# Fitting a helical minibinder to AIG2-like protein D

How do you cover a greasy patch that is bordered by acids? That is the problem at this site on AIG2-like protein D from Arabidopsis thaliana. Methionine, phenylalanine and valine offer nonpolar surface, while nearby glutamates and an aspartate need water or a polar partner. A binder has to satisfy both kinds of chemistry with side chains that also fit the space.

Every structure and binding outcome here is computed rather than measured.

Target sequence: MSGTVTMHSVFVYGSLMADDVVRLLLNRIPQTASATLPDFHRFSIKGRVYPAIIPAKSDKVSGKVLFGITDDELNVLDEFEDVEYERENVQVLLTDSSDEKLQTKTYVWAKKDDPDLYGTWDFEEWKQLHMEGFLKMTKEFAEELNLPKSEI

Starting minibinder: QSFAGMPLRERVEVARQRAERAREEAERVAADGSASESEKRKAQSEADINLFFYLMLRRRFERILAKLLQ

The binder has 70 residues, so any higher number belongs to the target, and lower-numbered target residues are identified as such. Binder helix 2 makes most of the starting interface. Its I49, F52, F53 and M56 cover the nonpolar patch, R59, R60 and R63 pair with E79 and D82, and its far end rests against I152. From helix 1, R11 and R18 form salt bridges with E144 and E140.

Each candidate is made from, and compared with, the incumbent: the best design so far.

## Candidate 1: R11N + E46T

What happens when two charged residues become smaller and neutral?

Prediction: This candidate is far less likely to bind, by the model. R11 lies against E144 and L147 and forms a salt bridge with E144, whereas N11 offers only a hydrogen bond to that acid. E46 merely grazes G133, and T46 has no steady partner. The lost salt bridge is a plausible cause, but the mutations are not tested separately.

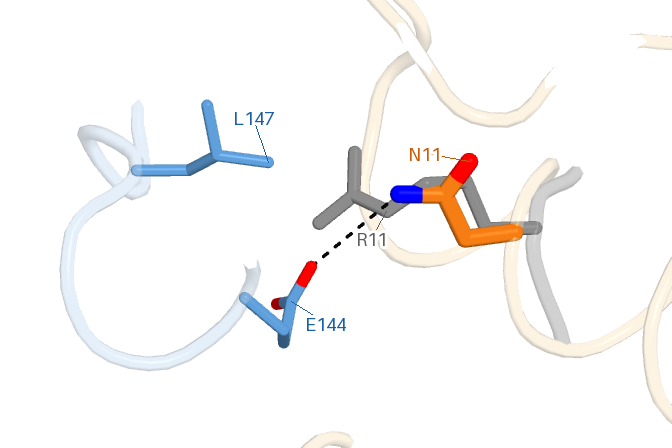
R11N near target E144 and L147, with the old side chain in gray, the new one in orange and target residues in blue. Dashes in these pictures mark polar contacts in a single prediction; the text goes by what most predictions agree on, which may be fewer bonds.

## Candidate 2: R18Y + F53H

How do tyrosine and histidine fare at two positions facing E140?

Prediction: The model makes binding far less likely. In the incumbent, R18 pairs with E140 while F53 rests on M137 and E140. The candidate cannot be placed on the target with confidence, so its contacts are unknown. Losing a charge pair or bringing a more polar ring to M137 could each contribute.

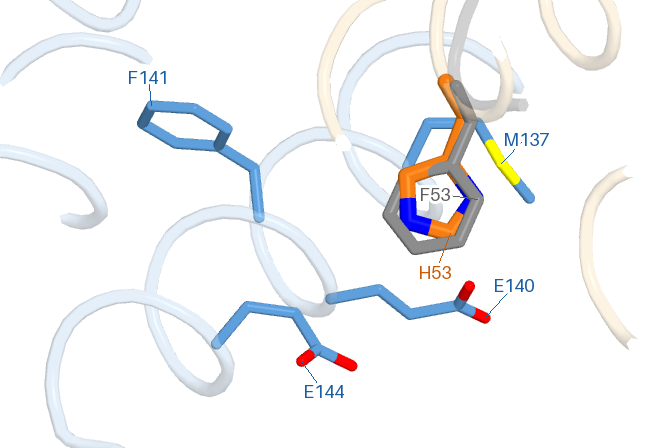
F53H with target M137, E140, F141 and E144.

## Candidate 3: F53Y

Does a hydroxyl on the ring at position 53 matter?

Prediction: Binding is about as likely as before, by the model. Y53 keeps phenylalanine's contacts with M137 and E140 and also reaches F141. Touching more of the patch brings no clear advantage.

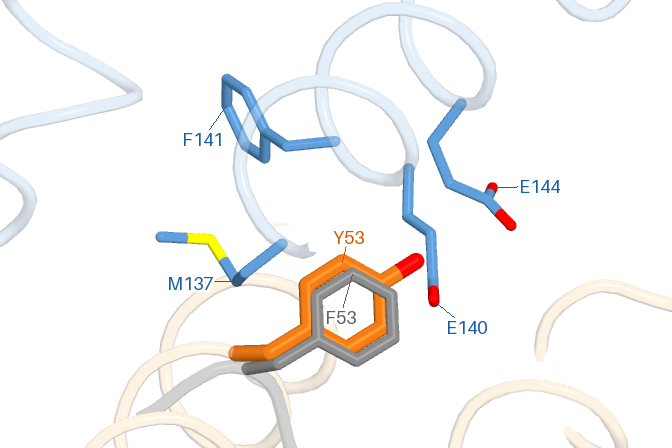
F53Y beside target M137, E140, F141 and E144.

## Candidate 4: F53M

What if a flexible nonpolar chain replaces that ring?

Prediction: The model finds this candidate about equally likely to bind. M53 lies against M137 and E140 just as F53 does, which suggests that the aromatic ring supplies nothing special here.

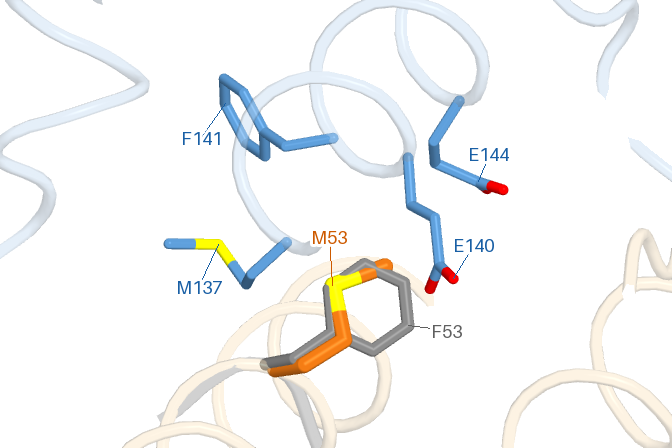
F53M among target M137, E140, F141 and E144.

## Candidate 5: S38D

What does an acid near the beginning of helix 2 do?

Prediction: The modelled likelihood of binding hardly moves. S38 has no steady contact with the target, and D38 only brushes L129. The position seems too peripheral for the added charge to count.

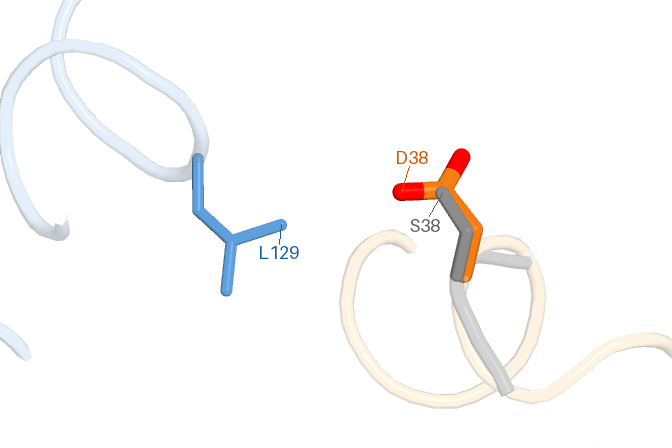
S38D with target L129.

## Candidate 6: F53G + I64F

What comes of removing one aromatic ring and adding another farther along the helix?

Prediction: The pair is about as likely to bind as the incumbent, by the model. G53 gives up packing against M137 and E140, leaving only a faint touch on M137. F64 retains isoleucine's contact with I152 but loses K149. An even result could reflect two neutral mutations or two that cancel.

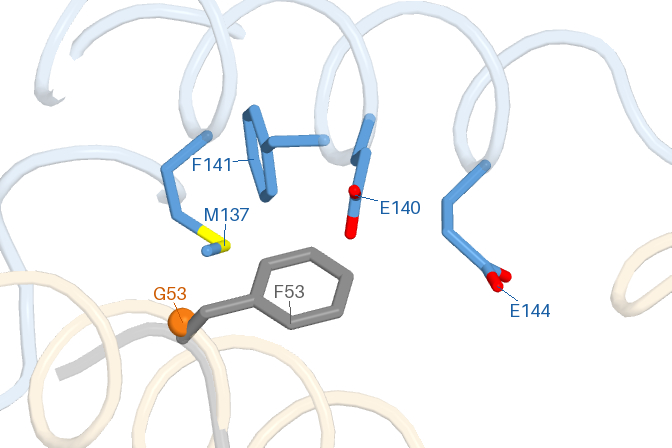
F53G with target M137, E140, F141 and E144.

## Candidate 7: I64Y

How does tyrosine suit the position facing the target's tail?

Prediction: By the model, the chance of binding is essentially unchanged. I64 touches K149 and I152, while Y64 touches K149 and S150 and hydrogen-bonds to the S150 backbone. Elsewhere, R63 loses its salt bridge with E79, so gains and losses may balance.

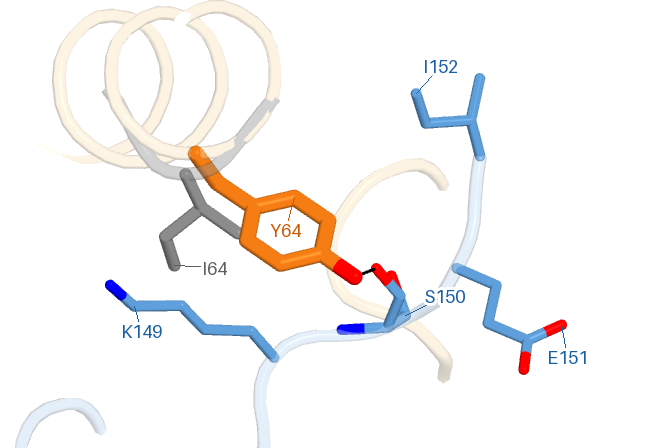
I64Y alongside target K149, S150, E151 and I152.

## Candidate 8: I64L

Does it matter where the side chain at position 64 branches?

Prediction: Leucine leaves the design slightly less likely to bind in the model. It keeps the K149 contact but loses I152, and R63 loses its salt bridges with E79 and D82. A small change of shape may shift how this end of the helix sits.

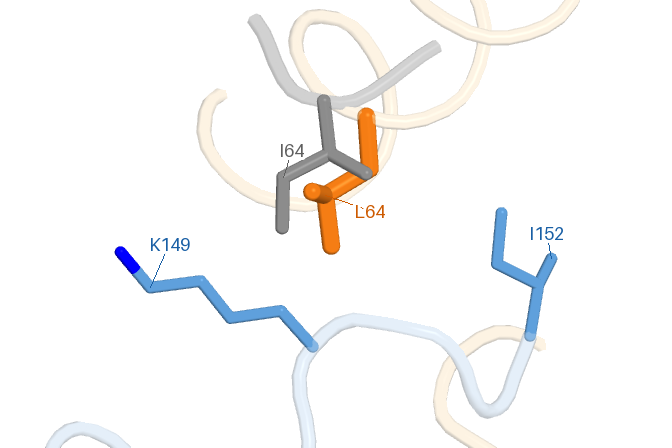
I64L near target K149 and I152.

## Candidate 9: F53G

What does glycine at position 53 do on its own?

Prediction: This candidate is more likely to bind, by the model, and becomes the incumbent. Where F53 presses on M137 and E140, G53 scarcely meets M137, but contacts appear elsewhere: I49 with H130, L8 with E144, and F3 with E140.

Glycine usually costs helix stability, so the likely benefit is room. Phenylalanine, tyrosine and methionine rank alike, and all may be bulky enough to keep neighboring residues from settling. The result also suggests that I64F offsets this gain in candidate 6.

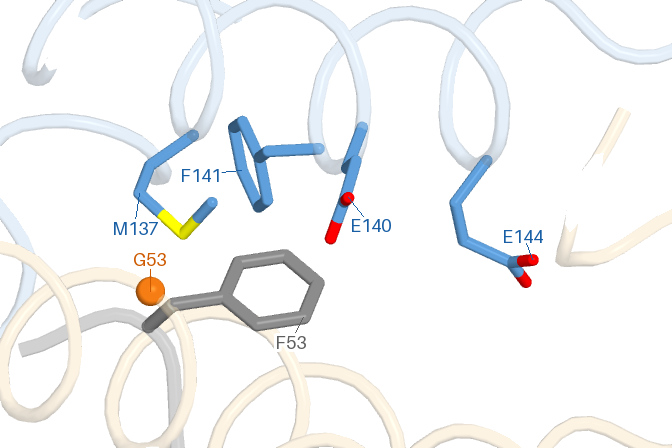
F53G facing target M137, E140, F141 and E144.

## Candidate 10: L8S + L57K

With F53G carried forward, what happens when two leucines turn polar?

Prediction: The model rates this pair less likely to bind. Both leucines rest on E144 in the incumbent. S8 instead touches and hydrogen-bonds to I152, while K57 stays on E144 and forms salt bridges with it and E140. Packing is lost between F3 and E140, R60 and E144, and R63 and E79. The new polar contacts may not repay those losses, though neither mutation can be blamed alone.

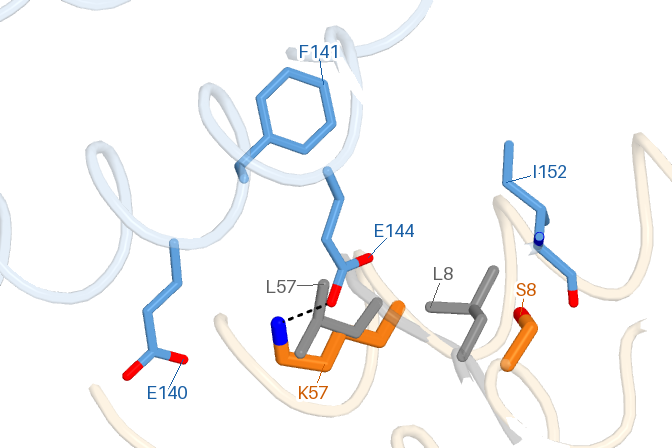
L8S + L57K with target E140, F141, E144 and I152.

## Candidate 11: D48L

How does leucine compare with aspartate beside a target loop?

Prediction: Binding is about equally likely either way, by the model. The binder's D48 touches target G47, and L48 extends that contact to target V49. However, the contacts gained with F53G disappear, perhaps cancelling the added nonpolar packing. The incumbent stays.

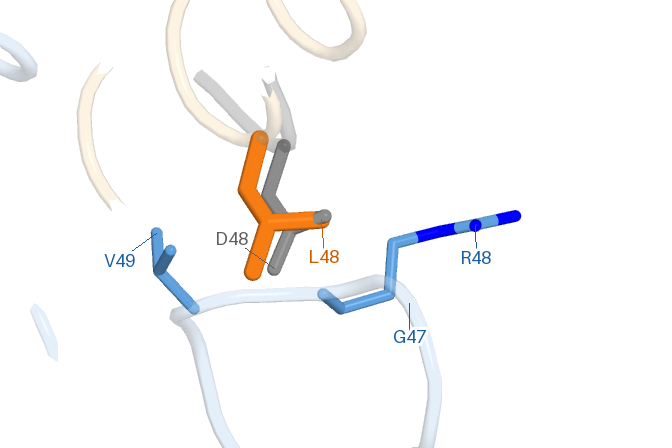
D48L beside target G47, R48 and V49.

## Candidate 12: D48L + F52A

What if that leucine comes with alanine at position 52?

Prediction: Together they make binding slightly more likely in the model, and both join F53G in the incumbent. L48 again meets target G47 and V49. F52 lies against target Y50, F80, F134 and M137, whereas A52 only skims target Y50 and M137. Meanwhile, M56 gains contact with M137 and R60 hydrogen-bonds to the E144 backbone.

Since D48L alone changes little, F52A appears to supply the small gain, at least alongside L48. Removing bulk may again let the helix settle.

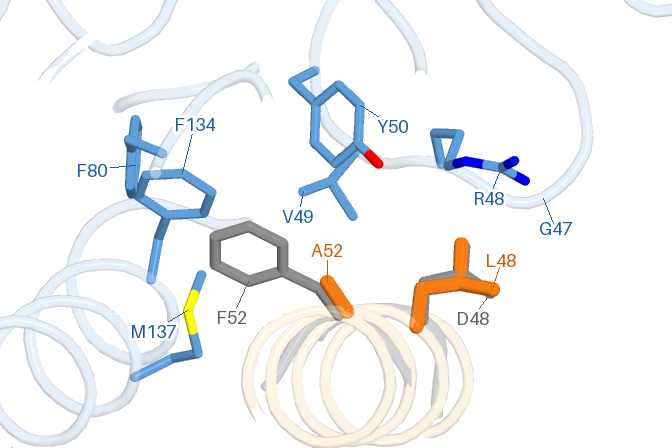
D48L + F52A with target G47, R48, V49, Y50, F80, F134 and M137.

## Candidate 13: R41L + I49F

What follows from leucine at position 41 and a ring at position 49?

Prediction: The design becomes far less likely to bind, by the model. R41 only grazes L129 in the incumbent, but the binder's I49 nestles among target V49, H130, G133, F134 and M137. No reliable arrangement emerges for the new complex. Phenylalanine may be too large for that niche, although R41L could share the responsibility.

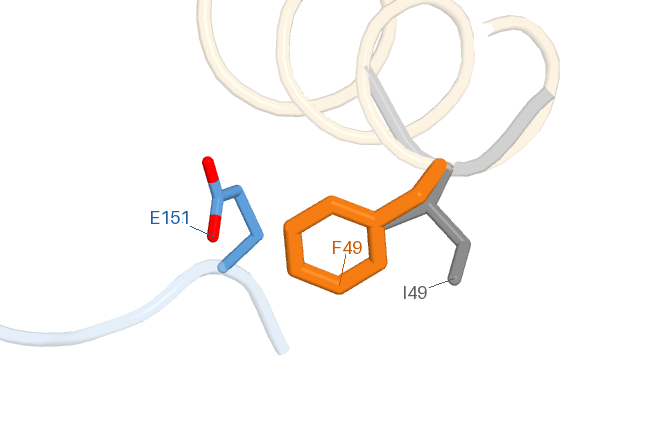
I49F with target E151, shown with the old binder laid onto the new pose.

## Candidate 14: I49L

How does an isomer of isoleucine fare at position 49?

Prediction: The model judges it less likely to bind. L49 keeps target V49, G133 and F134 but loses H130 and M137. The two side chains match in size and are similarly nonpolar, so shape is the probable cause. Isoleucine branches closer to the backbone, which seems to suit this niche.

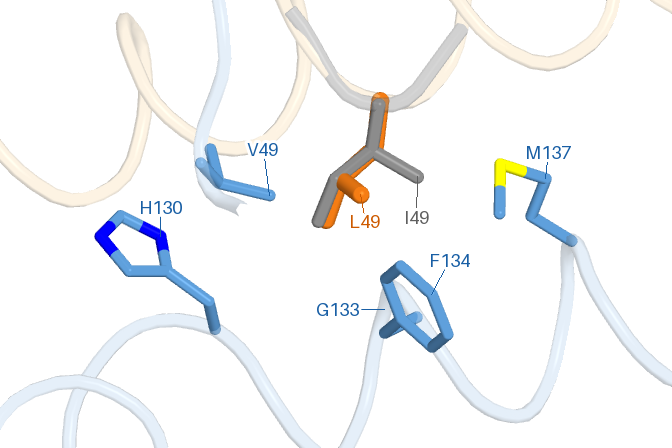
I49L among target V49, H130, G133, F134 and M137.

## Candidate 15: M56K

What happens when lysine replaces a methionine on the nonpolar patch?

Prediction: Binding becomes more likely, by the model, and M56K is carried forward in the new incumbent. K56 preserves methionine's contacts with F80, M137 and F141 and adds a hydrogen bond to the F80 backbone.

Lysine has a long hydrocarbon stem and a charged tip, so it can cover nonpolar surface while donating a hydrogen bond. That dual role probably explains the gain, and the acidic surroundings may also favor its charge.

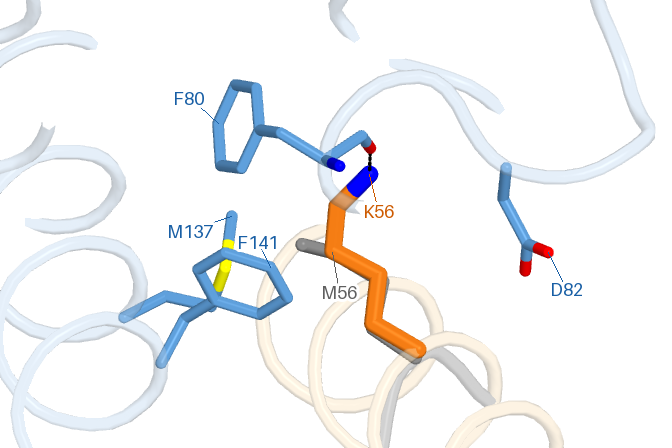
M56K with target F80, D82, M137 and F141.

## Candidate 16: R63K

Does the kind of positive side chain matter at position 63?

Prediction: Lysine leaves the design about as likely to bind, by the model. R63 forms salt bridges with both E79 and D82, while K63 pairs only with D82. Bridging both acids from this position appears dispensable.

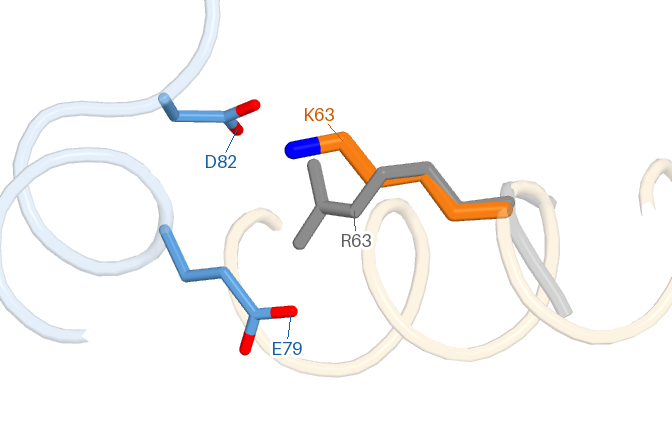
R63K near target E79 and D82.

## Candidate 17: R60M

What if position 60 stays long but loses its charge?

Prediction: The model sees no real change in the likelihood of binding. R60 pairs with E79, hydrogen-bonds to the E144 backbone and lies against E144 and L145. M60 loses the polar interactions but keeps the packing and adds F141, which may compensate.

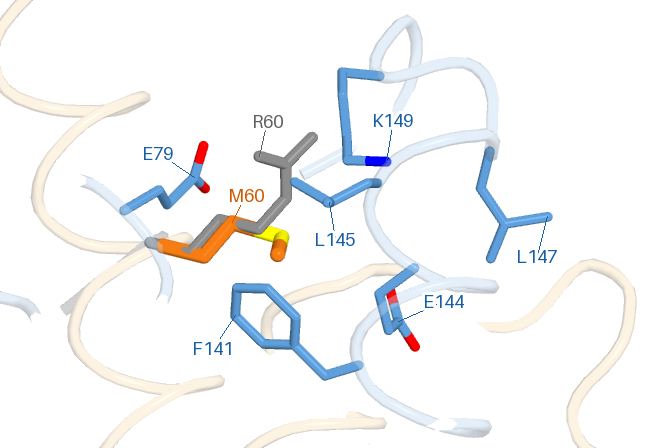
R60M with target E79, F141, E144, L145, L147 and K149.

## Candidate 18: L57R + L65M

How do arginine and methionine compare with two leucines on helix 2?

Prediction: This candidate is about level with the incumbent in its modelled chance of binding. R57 keeps leucine's contact with E144 and adds salt bridges to E140 and E144. M65 loses the contact that L65 makes with I152, and F61 and L68 let go of I152 too. The charge pairs may be offset by weaker packing on the tail.

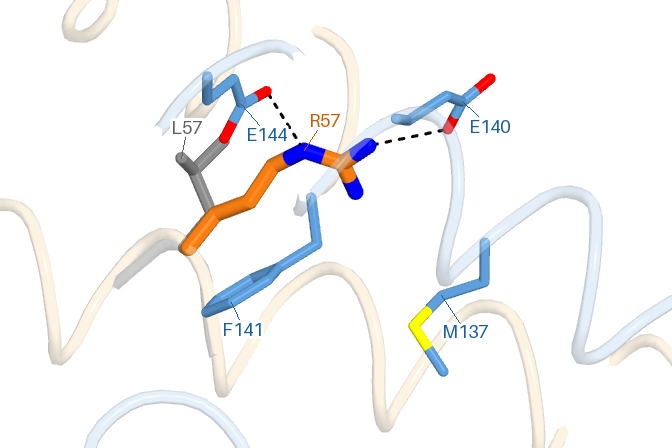
L57R beside target M137, E140, F141 and E144.

## Candidate 19: F3N + R11Y

What results from removing a ring in the binder's opening loop and adding one on helix 1?

Prediction: By the model, binding is neither clearly more nor less likely. Y11 trades arginine's salt bridge with E144 for packing against E140, E143, E144 and L147. Position 3 stays marginal, brushing E144 as phenylalanine and E151 and I152 as asparagine. Broad packing may stand in for the salt bridge in a way that the short N11 of candidate 1 cannot, though both candidates carry a second mutation.

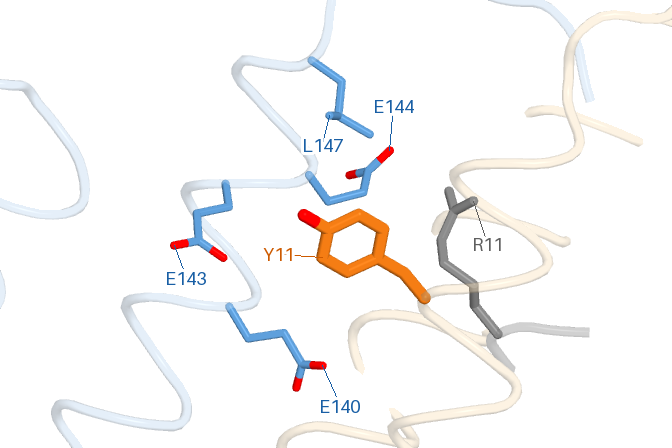
R11Y with target E140, E143, E144 and L147.

## The final incumbent: D48L + F52A + F53G + M56K

The best-ranked design of the series is: QSFAGMPLRERVEVARQRAERAREEAERVAADGSASESEKRKAQSEALINLAGYLKLRRRFERILAKLLQ

By the model, it is far more likely to bind than the starting design, and its interface is predicted with confidence.

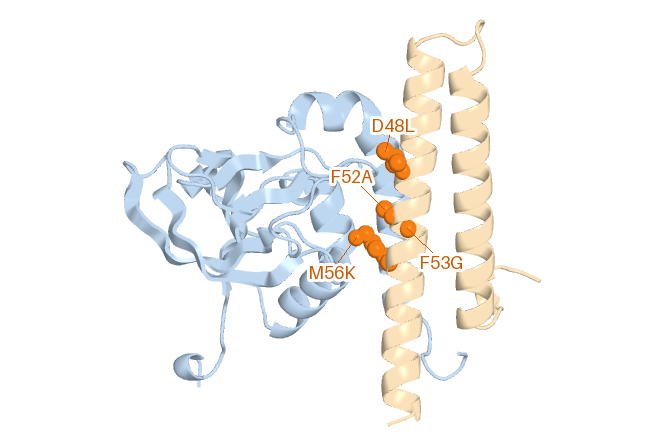
The whole final complex, with the target in pale blue, the binder in pale orange and the side chains that differ from the start as orange spheres.

## What this target wants from a binder

The predictions favor a helix with isoleucine at position 49, fitted among target V49, H130, G133, F134 and M137, and lysine at 56, covering the nonpolar patch while hydrogen-bonding to the F80 backbone. Between them, they favor small residues: glycine at 53 and, more modestly, alanine at 52 alongside leucine at 48.

Around that center, the favored design meets the target's acids with arginines at 11, 18, 59, 60 and 63, and holds I152 with nonpolar residues at 61, 64, 65 and 68. This rim allows some variety, including methionine at 60, lysine at 63 and tyrosine at 64.

The predictions argue against bulk at 52 and 53, leucine at 49 and, mildly, leucine at 64. The largest predicted losses come from R11N + E46T, R18Y + F53H and R41L + I49F, each judged only as a pair. Extra salt bridges are no guarantee either, since neither candidate that adds them at 57 comes out ahead. At this site, the model favors a close fit in the center, with long side chains reaching polar partners around it.